User: The target is the S1 motif domain of polyribonucleotide nucleotidyltransferase from Sulfurovum sp.

Target: GKTYVGKVKKIVDFGIFVEMPDGFDALLHISKVAKERVNNLNERYHEGDDITVVVMEQKGKKVELATP

Starting antibody Fv: VH: EVQLVESGGGLVQPGGSLRLSCAASGFTFSDYYMNWVRQAPGKGLEWVGEIQTKKYGGTTHYAESVKGRFTISRDDSKNSLYLQMNSLKTEDTAVYYCARLVRNNSSISDSNISYDPWGQGTTVTVSS VL: DIVMTQTPLSLSVTPGQPASISCKSSQSFSPAIAAYLLNWVLQKPGQSPQRLIYELSDRASGVPDRFSGSGSGTDFTLKISRVEAEDVGVYYCMQLSTPRTFGQGTKLEIK

Predicted structure:
Amino acid sequence: GKTYVGKVKKIVDFGIFVEMPDGFDALLHISKVAKERVNNLNERYHEGDDITVVVMEQKGKKVELATP
Amino acid sequence: EVQLVESGGGLVQPGGSLRLSCAASGFTFSDYYMNWVRQAPGKGLEWVGEIQTKKYGGTTHYAESVKGRFTISRDDSKNSLYLQMNSLKTEDTAVYYCARLVRNNSSISDSNISYDPWGQGTTVTVSS
Amino acid sequence: DIVMTQTPLSLSVTPGQPASISCKSSQSFSPAIAAYLLNWVLQKPGQSPQRLIYELSDRASGVPDRFSGSGSGTDFTLKISRVEAEDVGVYYCMQLSTPRTFGQGTKLEIK
């Protein structure tokens, strides 16, 4: 699928909220981060980082992402 | 059905220690983040801390009021969550609840980020 | 920490009348973030807390459709279109970032 470069906006224990290029925020759930082990999202990601994502699902206001 | 049952509460003097347990049944315990929440007498709910699944390193987070004194652990083989409380203070007096964070996958159709169920609570009294 | 401030703290309602509880957050949530993080919890007298509304506006199983949650930014609202006797208890808003925080609670009583 298409890839997008978004910005890490907010990190929570179950995932990352990403500001998409069109300004809409979406969730990258921890289960959809690349297969390598991810113990603490704050150790790997920081607010303001660019992040490459694909859109997996969209329903109403909720958009969910994965890493490619 | 899905159940959480806390135990281990009691009376303890300031400076003392106590270990709480939360027994889980009716679901695959190892798949879920688990949390402790407390309620002082006549007061509201206060988050104490969480533990993530072992798949994500078993990482713990704590409210500032308990950091350094409380330790959350889990034993997936016993379907059990624990709260070790050290250096107890009178302000730690509360009913302690365990709660399951529901979501264990990333589908929007299963996008159910909440606490369910909650346990019945166990009472801790810290008093001289 | 994100402070959640509820108003009113106490509410006395005649059965059949509507009720509205406000919850204000100390930090703004975008609509998408609020739709994941904002919950309402009910604690009935003598009982444990129970899930009421999750993800801003989704009703937990068994919660009647007279309950609704809404809001954005810093302002969130729980509404009960027609209060019934079984609705008595303390209602808490809560946000699920880290650290998780609750509002102070709103006690609902029947007149």
């Amino acid at each position: 699928g298409k890839t997008y470069v978004g910005k890490v906006k907010k990190i929570v224990d179950f995932g990352i909220f990403v500001e998409m290029p069109d300004g809409f925020d979406a969730l990258l759930h921890i289960s959809k981060v690349a297969k390598e082990r991810v113990n603490n999202l704050n150790e790997r990601y920081h607010e303001g980082d660019d992040i490459t994502v694909v859109v997996m699902e969209q329903k109403g206001k909720k958009v969910e992402l994965a890493t490619p | 059905e899905v159940q959480l049952v806390e135990s281990g509460g009691g009376l303890v003097q300031p400076g003392g220690s106590l270990r709480l347990s939360c027994a889980a049944s009716g679901f695959t315990f190892s798949d879920y983040y688990m949390n402790w929440v407390r309620q002082a007498p006549g007061k509201g709910l206060e988050w104490v801390g969480e533990i993530q699944t072992k798949k994500y390193g078993g990482t713990t987070h704590y409210a500032e009021s308990v950091k350094g004194r409380f330790t959350i652990s889990r034993d997936d083989s016993k379907n059990s969550l624990y709260l070790q409380m050290n250096s107890l203070k009178t302000e730690d007096t509360a009913v302690y609840y365990c709660a399951r964070l529901v979501r264990n996958n990333s589908s929007i159709s299963d996008s159910n980020i909440s606490y369910d169920p909650w346990g019945q609570g166990t009472t801790v009294t810290v008093s001289s | 920490d994100i402070v959640m401030t509820q108003t009113p703290l106490s509410l006395s309602v005649t059965p059949g009348q509507p009720a509205s509880i406000s919850c204000k957050s100390s930090q703004s949530f975008s609509p998408a973030i609020a739709a994941y993080l904002l919950n309402w919890v009910l604690q009935k007298p003598g009982q444990s807390p129970q899930r009421l509304i999750y993800e801003l506006s989704d009703r937990a199983s068994g919660v009647p459709d007279r309950f609704s949650g809404s809001g954005s930014g810093t302002d969130f609202t729980l509404k009960i279109s027609r209060v019934e006797a079984e609705d008595v208890g303390v209602y808490y808003c809560m946000q699920l970032s880290t650290p998780r925080t609750f509002g102070q609670g709103t006690k609902l009583e029947i007149k």

Reply: Every structure and binding effect described here comes from computation rather than experiment.

User: Numbering each chain sequentially, with H: and L: for the antibody and no prefix for the target, what does L:Ile33→Met in CDR-L1 do?

Reply: This mutant is a better predicted binder and becomes the baseline. Isoleucine rests against Lys9, Lys10 and Phe17, while methionine keeps only Lys10 and Phe17. Its flexible, unbranched chain may fit that surface more comfortably.

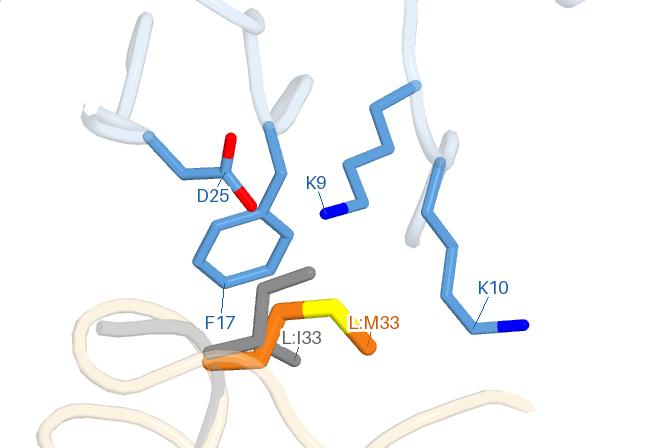
L:Ile33→Met, with the old side chain gray, the new one orange, and target residues Lys9, Lys10, Phe17 and Asp25 blue. In every panel, a dashed line is a polar contact in that particular model; the description keeps to bonds found in a majority of the models.

User: What about H:Asn105→Gly + H:Ser109→Phe in CDR-H3?

Reply: The pair is predicted to be deleterious, so the baseline stands. Asparagine only grazes His29 and Ser31, whereas glycine's backbone hydrogen-bonds to them. Phenylalanine turns serine's faint touch on Glu57 into packing across Glu57, Lys59, Lys62 and Glu64. However, H:Ile108 loses Glu57 and Lys59, suggesting that these neighbors compete for one surface.

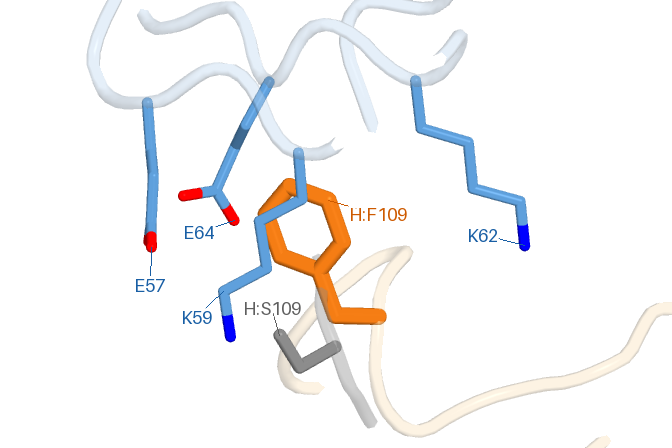
H:Ser109→Phe beside target Glu57, Lys59, Lys62 and Glu64.

User: And H:Lys55→Ser + H:Asn105→Pro + H:Ile108→Pro + H:Ser109→Glu, spanning CDR-H2 and CDR-H3?

Reply: The combination is predicted to be neutral and is not kept. Position H:55 trades a marginal contact with Val38 for one with Arg37, and H:Pro105 settles against His29 and Ser31. Positions H:108 and H:109 disengage, giving up isoleucine's broad contact with the target's strands. Either that contact is dispensable or other changes compensate.

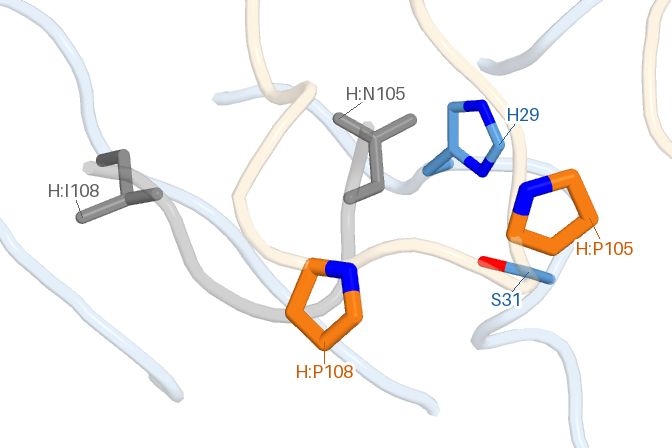
H:Ile108→Pro + H:Asn105→Pro with target His29 and Ser31, the old binder overlaid on the new pose.

User: What does H:Ser109→Phe do alone?

Reply: It is predicted to be neutral, leaving the baseline unchanged. The ring again covers Glu57, Lys59, Lys62 and Glu64 at the expense of H:Ile108, apparently an even trade. This implicates H:Gly105 in the earlier pair's decline, at least alongside this phenylalanine.

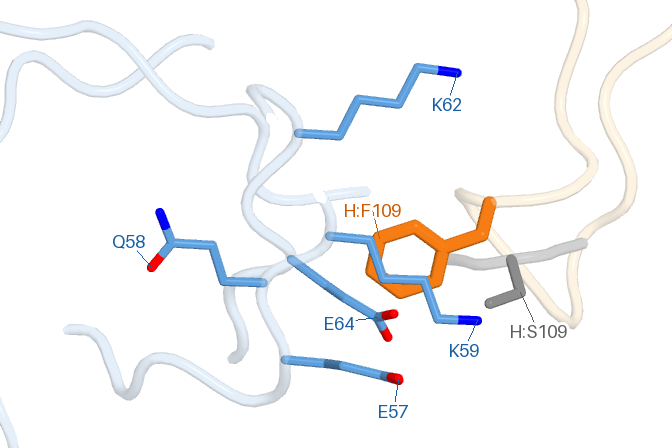
H:Ser109→Phe with target Glu57, Gln58, Lys59, Lys62 and Glu64.

User: How does H:Tyr56→Ile + H:Ile108→Tyr, in CDR-H2 and CDR-H3, fare?

Reply: It is a poorer predicted binder and is set aside. Position H:56 still touches Ile30. H:Tyr108 keeps the backbone hydrogen bond to Glu57 and bonds to the backbone of Lys62 and Val63, but its packing shifts from Glu57 and Glu64 toward Gln58. The added hydrogen bonds bring no net benefit, and neither replacement can be blamed individually.

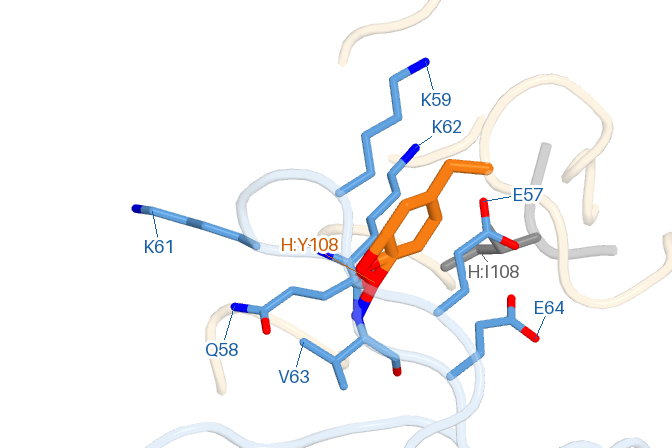
H:Ile108→Tyr among target Glu57, Gln58, Lys59, Lys62, Val63 and Glu64.

User: What happens with H:Tyr33→Phe in CDR-H1?

Reply: The predicted effect is neutral, so tyrosine stays. Removing the hydroxyl ends a hydrogen bond to the Asp13 backbone, and the ring leans on Phe14 instead of Asp13. H:Gln52 picks up a bond to that backbone, perhaps offsetting the loss.

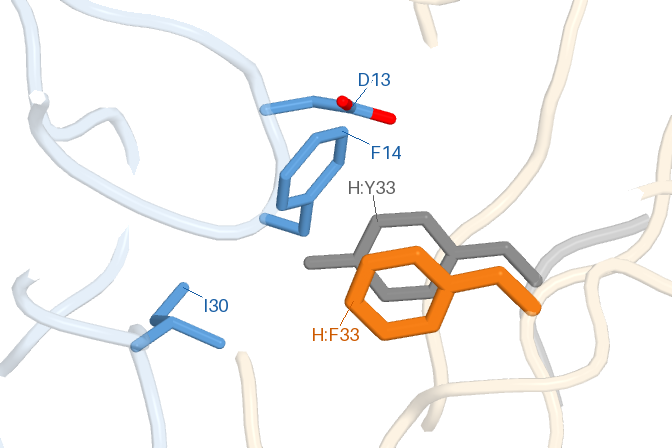
H:Tyr33→Phe near target Asp13, Phe14 and Ile30.

User: And L:Tyr36→Glu in CDR-L1?

Reply: This replacement is predicted to be deleterious and is dropped. Tyrosine lies against Phe17, Leu27 and Lys62, but glutamate retains only Phe17. The pose shifts, and heavy-chain hydrogen bonds to Asn39 and Glu57 disappear. A carboxylate probably substitutes poorly for a ring on this largely nonpolar patch.

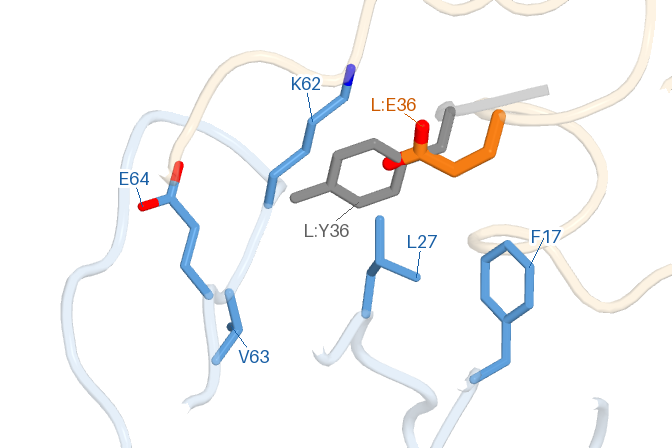
L:Tyr36→Glu with target Phe17, Leu27, Lys62, Val63 and Glu64.

User: What about H:Gln52→Leu + H:Val102→Ile + H:Asn105→Gly + H:Asp116→Gly, across CDR-H2 and CDR-H3?

Reply: Together they give a slightly better predicted binder, which becomes the baseline. H:Ile102 reaches Phe14, where the shorter valine has no stable contact. H:Leu52 still skims Asp13 but no longer Asn39, position H:105 stays loosely beside His29 and Ser31, and H:116 remains off the target. The small gain cannot be assigned to any one replacement.

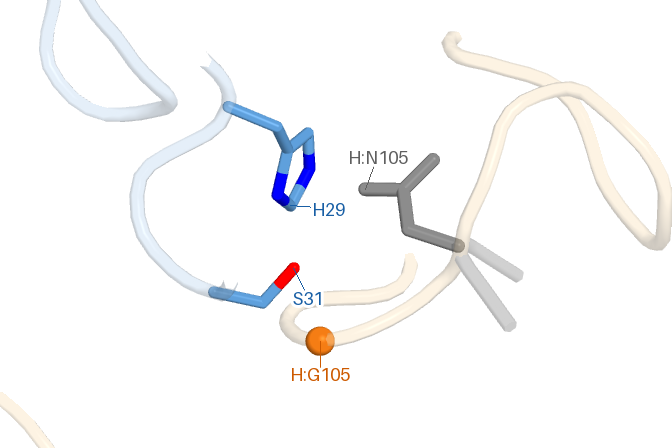
H:Asn105→Gly with target His29 and Ser31, the old binder overlaid on the new pose.

User: How does H:Tyr33→Phe + H:Ile102→Asn compare with that?

Reply: The pair is predicted to be beneficial and is carried forward. H:Phe33 loses tyrosine's hydrogen bond but stays against Asp13 and Phe14, while L:Thr98 now bonds to the Asp13 backbone. H:Asn102 lets go of Phe14, and H:Arg103 comes to rest on His29. Since phenylalanine alone is neutral on the earlier baseline, the gain may depend on asparagine or on the changed surroundings.

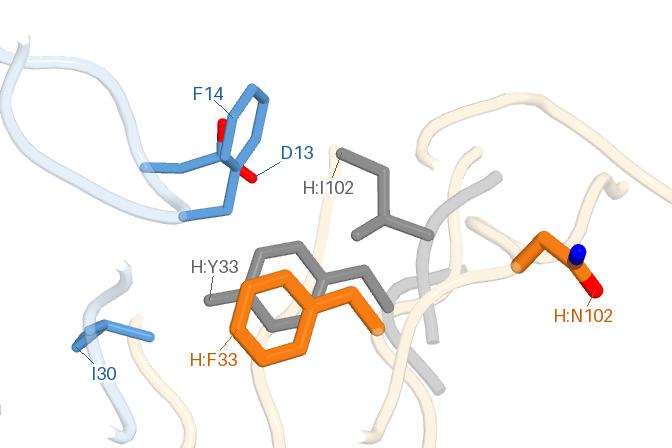
H:Tyr33→Phe + H:Ile102→Asn with target Asp13, Phe14 and Ile30.

User: What does H:Phe33→Lys + L:Leu96→Tyr do, the latter in CDR-L3?

Reply: It yields a far poorer predicted binder, so the baseline holds. Lysine exchanges ring packing on Asp13 and Phe14 for a salt bridge with Asp13, and tyrosine presses against Phe14, which leucine only brushes. Meanwhile H:Arg103 loses His29 and its salt bridge with Glu64. Those losses, plus the cost of partly burying a charge, may outweigh the gains.

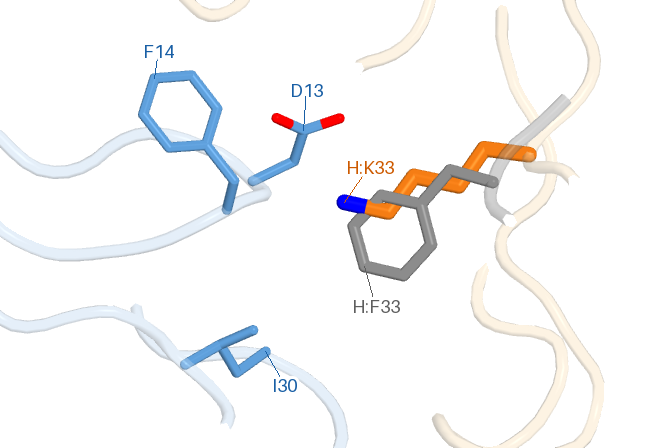
H:Phe33→Lys beside target Asp13, Phe14 and Ile30.

User: And H:Ile108→Arg by itself?

Reply: It is predicted to be neutral and is not adopted. Isoleucine contacts Glu57, Lys59, Lys62 and Glu64, while arginine finds no lasting partner. New contacts appear elsewhere, including H:Tyr56 with Asn39, but this part of CDR-H3 probably contributes less than its footprint suggests.

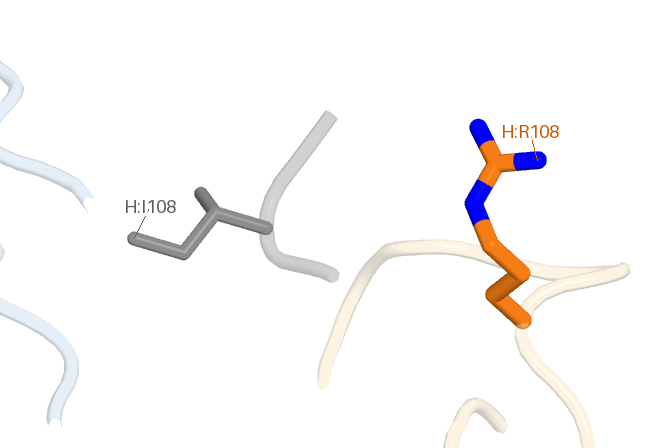
H:Ile108→Arg, the old binder overlaid on the new pose, with no target residue close enough to draw.

User: What about H:Tyr115→Glu in CDR-H3?

Reply: This mutant is an about equally good predicted binder, and the baseline stays. Neither side chain steadily touches the target. Contacts elsewhere in the loop rearrange, with the H:Ile108 backbone bonding to Glu64 instead of Glu57, to no evident net effect.

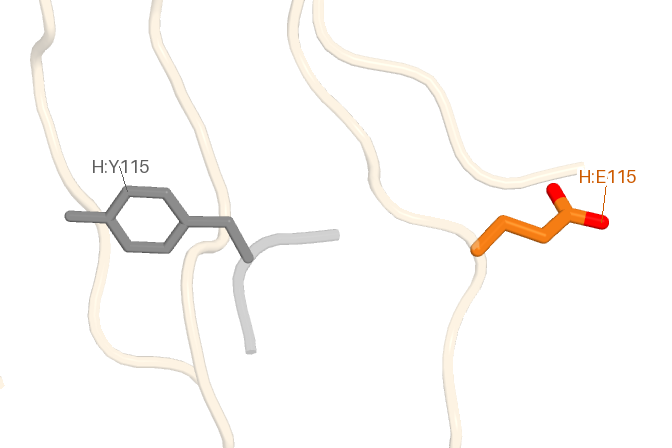
H:Tyr115→Glu, the old binder superimposed on the new pose, with no target residue in drawing range.

User: How does H:Phe33→Arg + L:Ala32→Ile, in CDR-H1 and CDR-L1, turn out?

Reply: It is predicted to be strongly deleterious and is discarded. Arginine forms a salt bridge with Asp13 and still touches Phe14. Isoleucine keeps alanine's contact with Asp25 and extends to Lys62, but the bridge between Lys62 and L:Asp58 breaks. H:Arg103 again loses His29 and Glu64. The resemblance to the lysine mutant suggests that positive charge at H:33 unsettles the interface, though neither case isolates it.

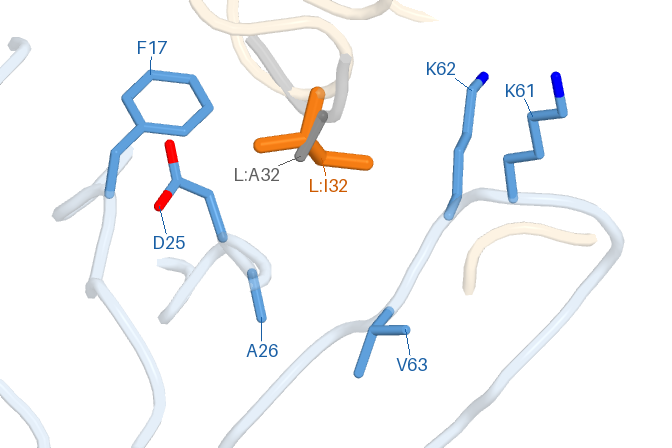
L:Ala32→Ile with target Phe17, Asp25, Ala26, Lys61, Lys62 and Val63.

User: And H:Ile108→Val + H:Ser109→Glu?

Reply: The pair is predicted to be neutral and is not retained. Both positions leave the target, surrendering their backbone bonds to Glu57 and isoleucine's packing. New backbone bonds from H:Arg103 to His29 and from L:Ala32 to Asp25 may compensate.

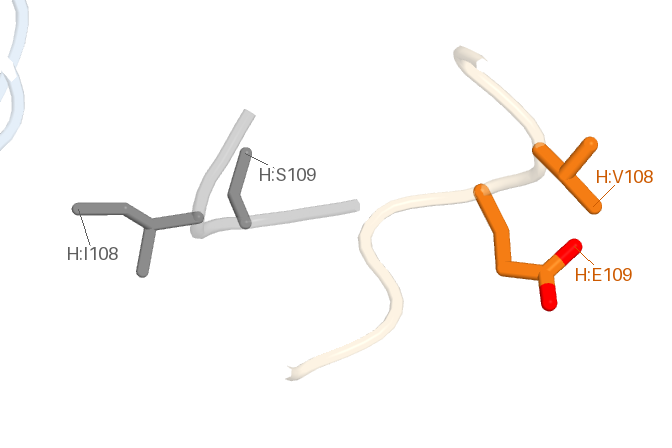
H:Ile108→Val + H:Ser109→Glu, the old binder overlaid on the new pose, with no target residue near enough to show.

User: Which design is best overall?

Reply: The current baseline, carrying H:Tyr33→Phe + H:Gln52→Leu + H:Val102→Asn + H:Asn105→Gly + H:Asp116→Gly + L:Ile33→Met. It is a far better predicted binder than the start, with moderate confidence in its modelled interface.

Its sequence: VH: EVQLVESGGGLVQPGGSLRLSCAASGFTFSDYFMNWVRQAPGKGLEWVGEILTKKYGGTTHYAESVKGRFTISRDDSKNSLYLQMNSLKTEDTAVYYCARLNRNGSSISDSNISYGPWGQGTTVTVSS VL: DIVMTQTPLSLSVTPGQPASISCKSSQSFSPAMAAYLLNWVLQKPGQSPQRLIYELSDRASGVPDRFSGSGSGTDFTLKISRVEAEDVGVYYCMQLSTPRTFGQGTKLEIK

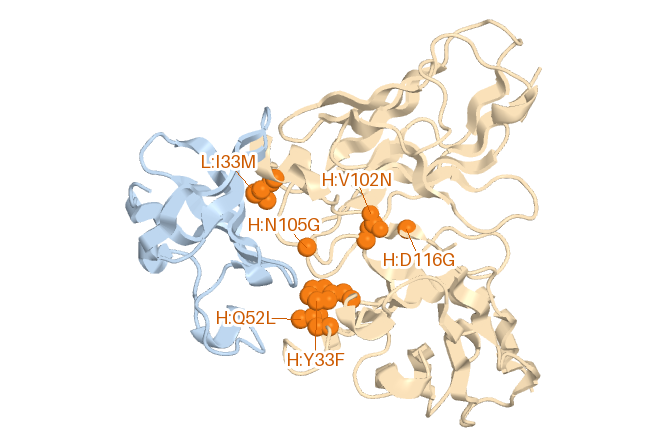
The final complex, with the target pale blue, the binder pale orange, and side chains differing from the start as orange spheres.

User: What does this target want from a binder?

Reply: The predictions favor aromatic or nonpolar side chains over its phenylalanines: H:Phe33, H:Ile113 and L:Leu37 at Phe14, flexible L:Met33 at Phe17, and L:Tyr36 across Phe17 and Leu27. Complementary charges surround these, pairing L:Arg100 with Asp13, H:Arg103 with Glu64, and L:Glu55 and L:Asp58 with Lys62, though no mutant replaces those residues directly.

They disfavor glutamate at L:36 and, less certainly, positive charge at H:33, even when it makes a salt bridge. Extra contacts at H:108 and H:109 bring no predicted gain, so preserving the aromatic packing and the existing salt bridges appears to matter more.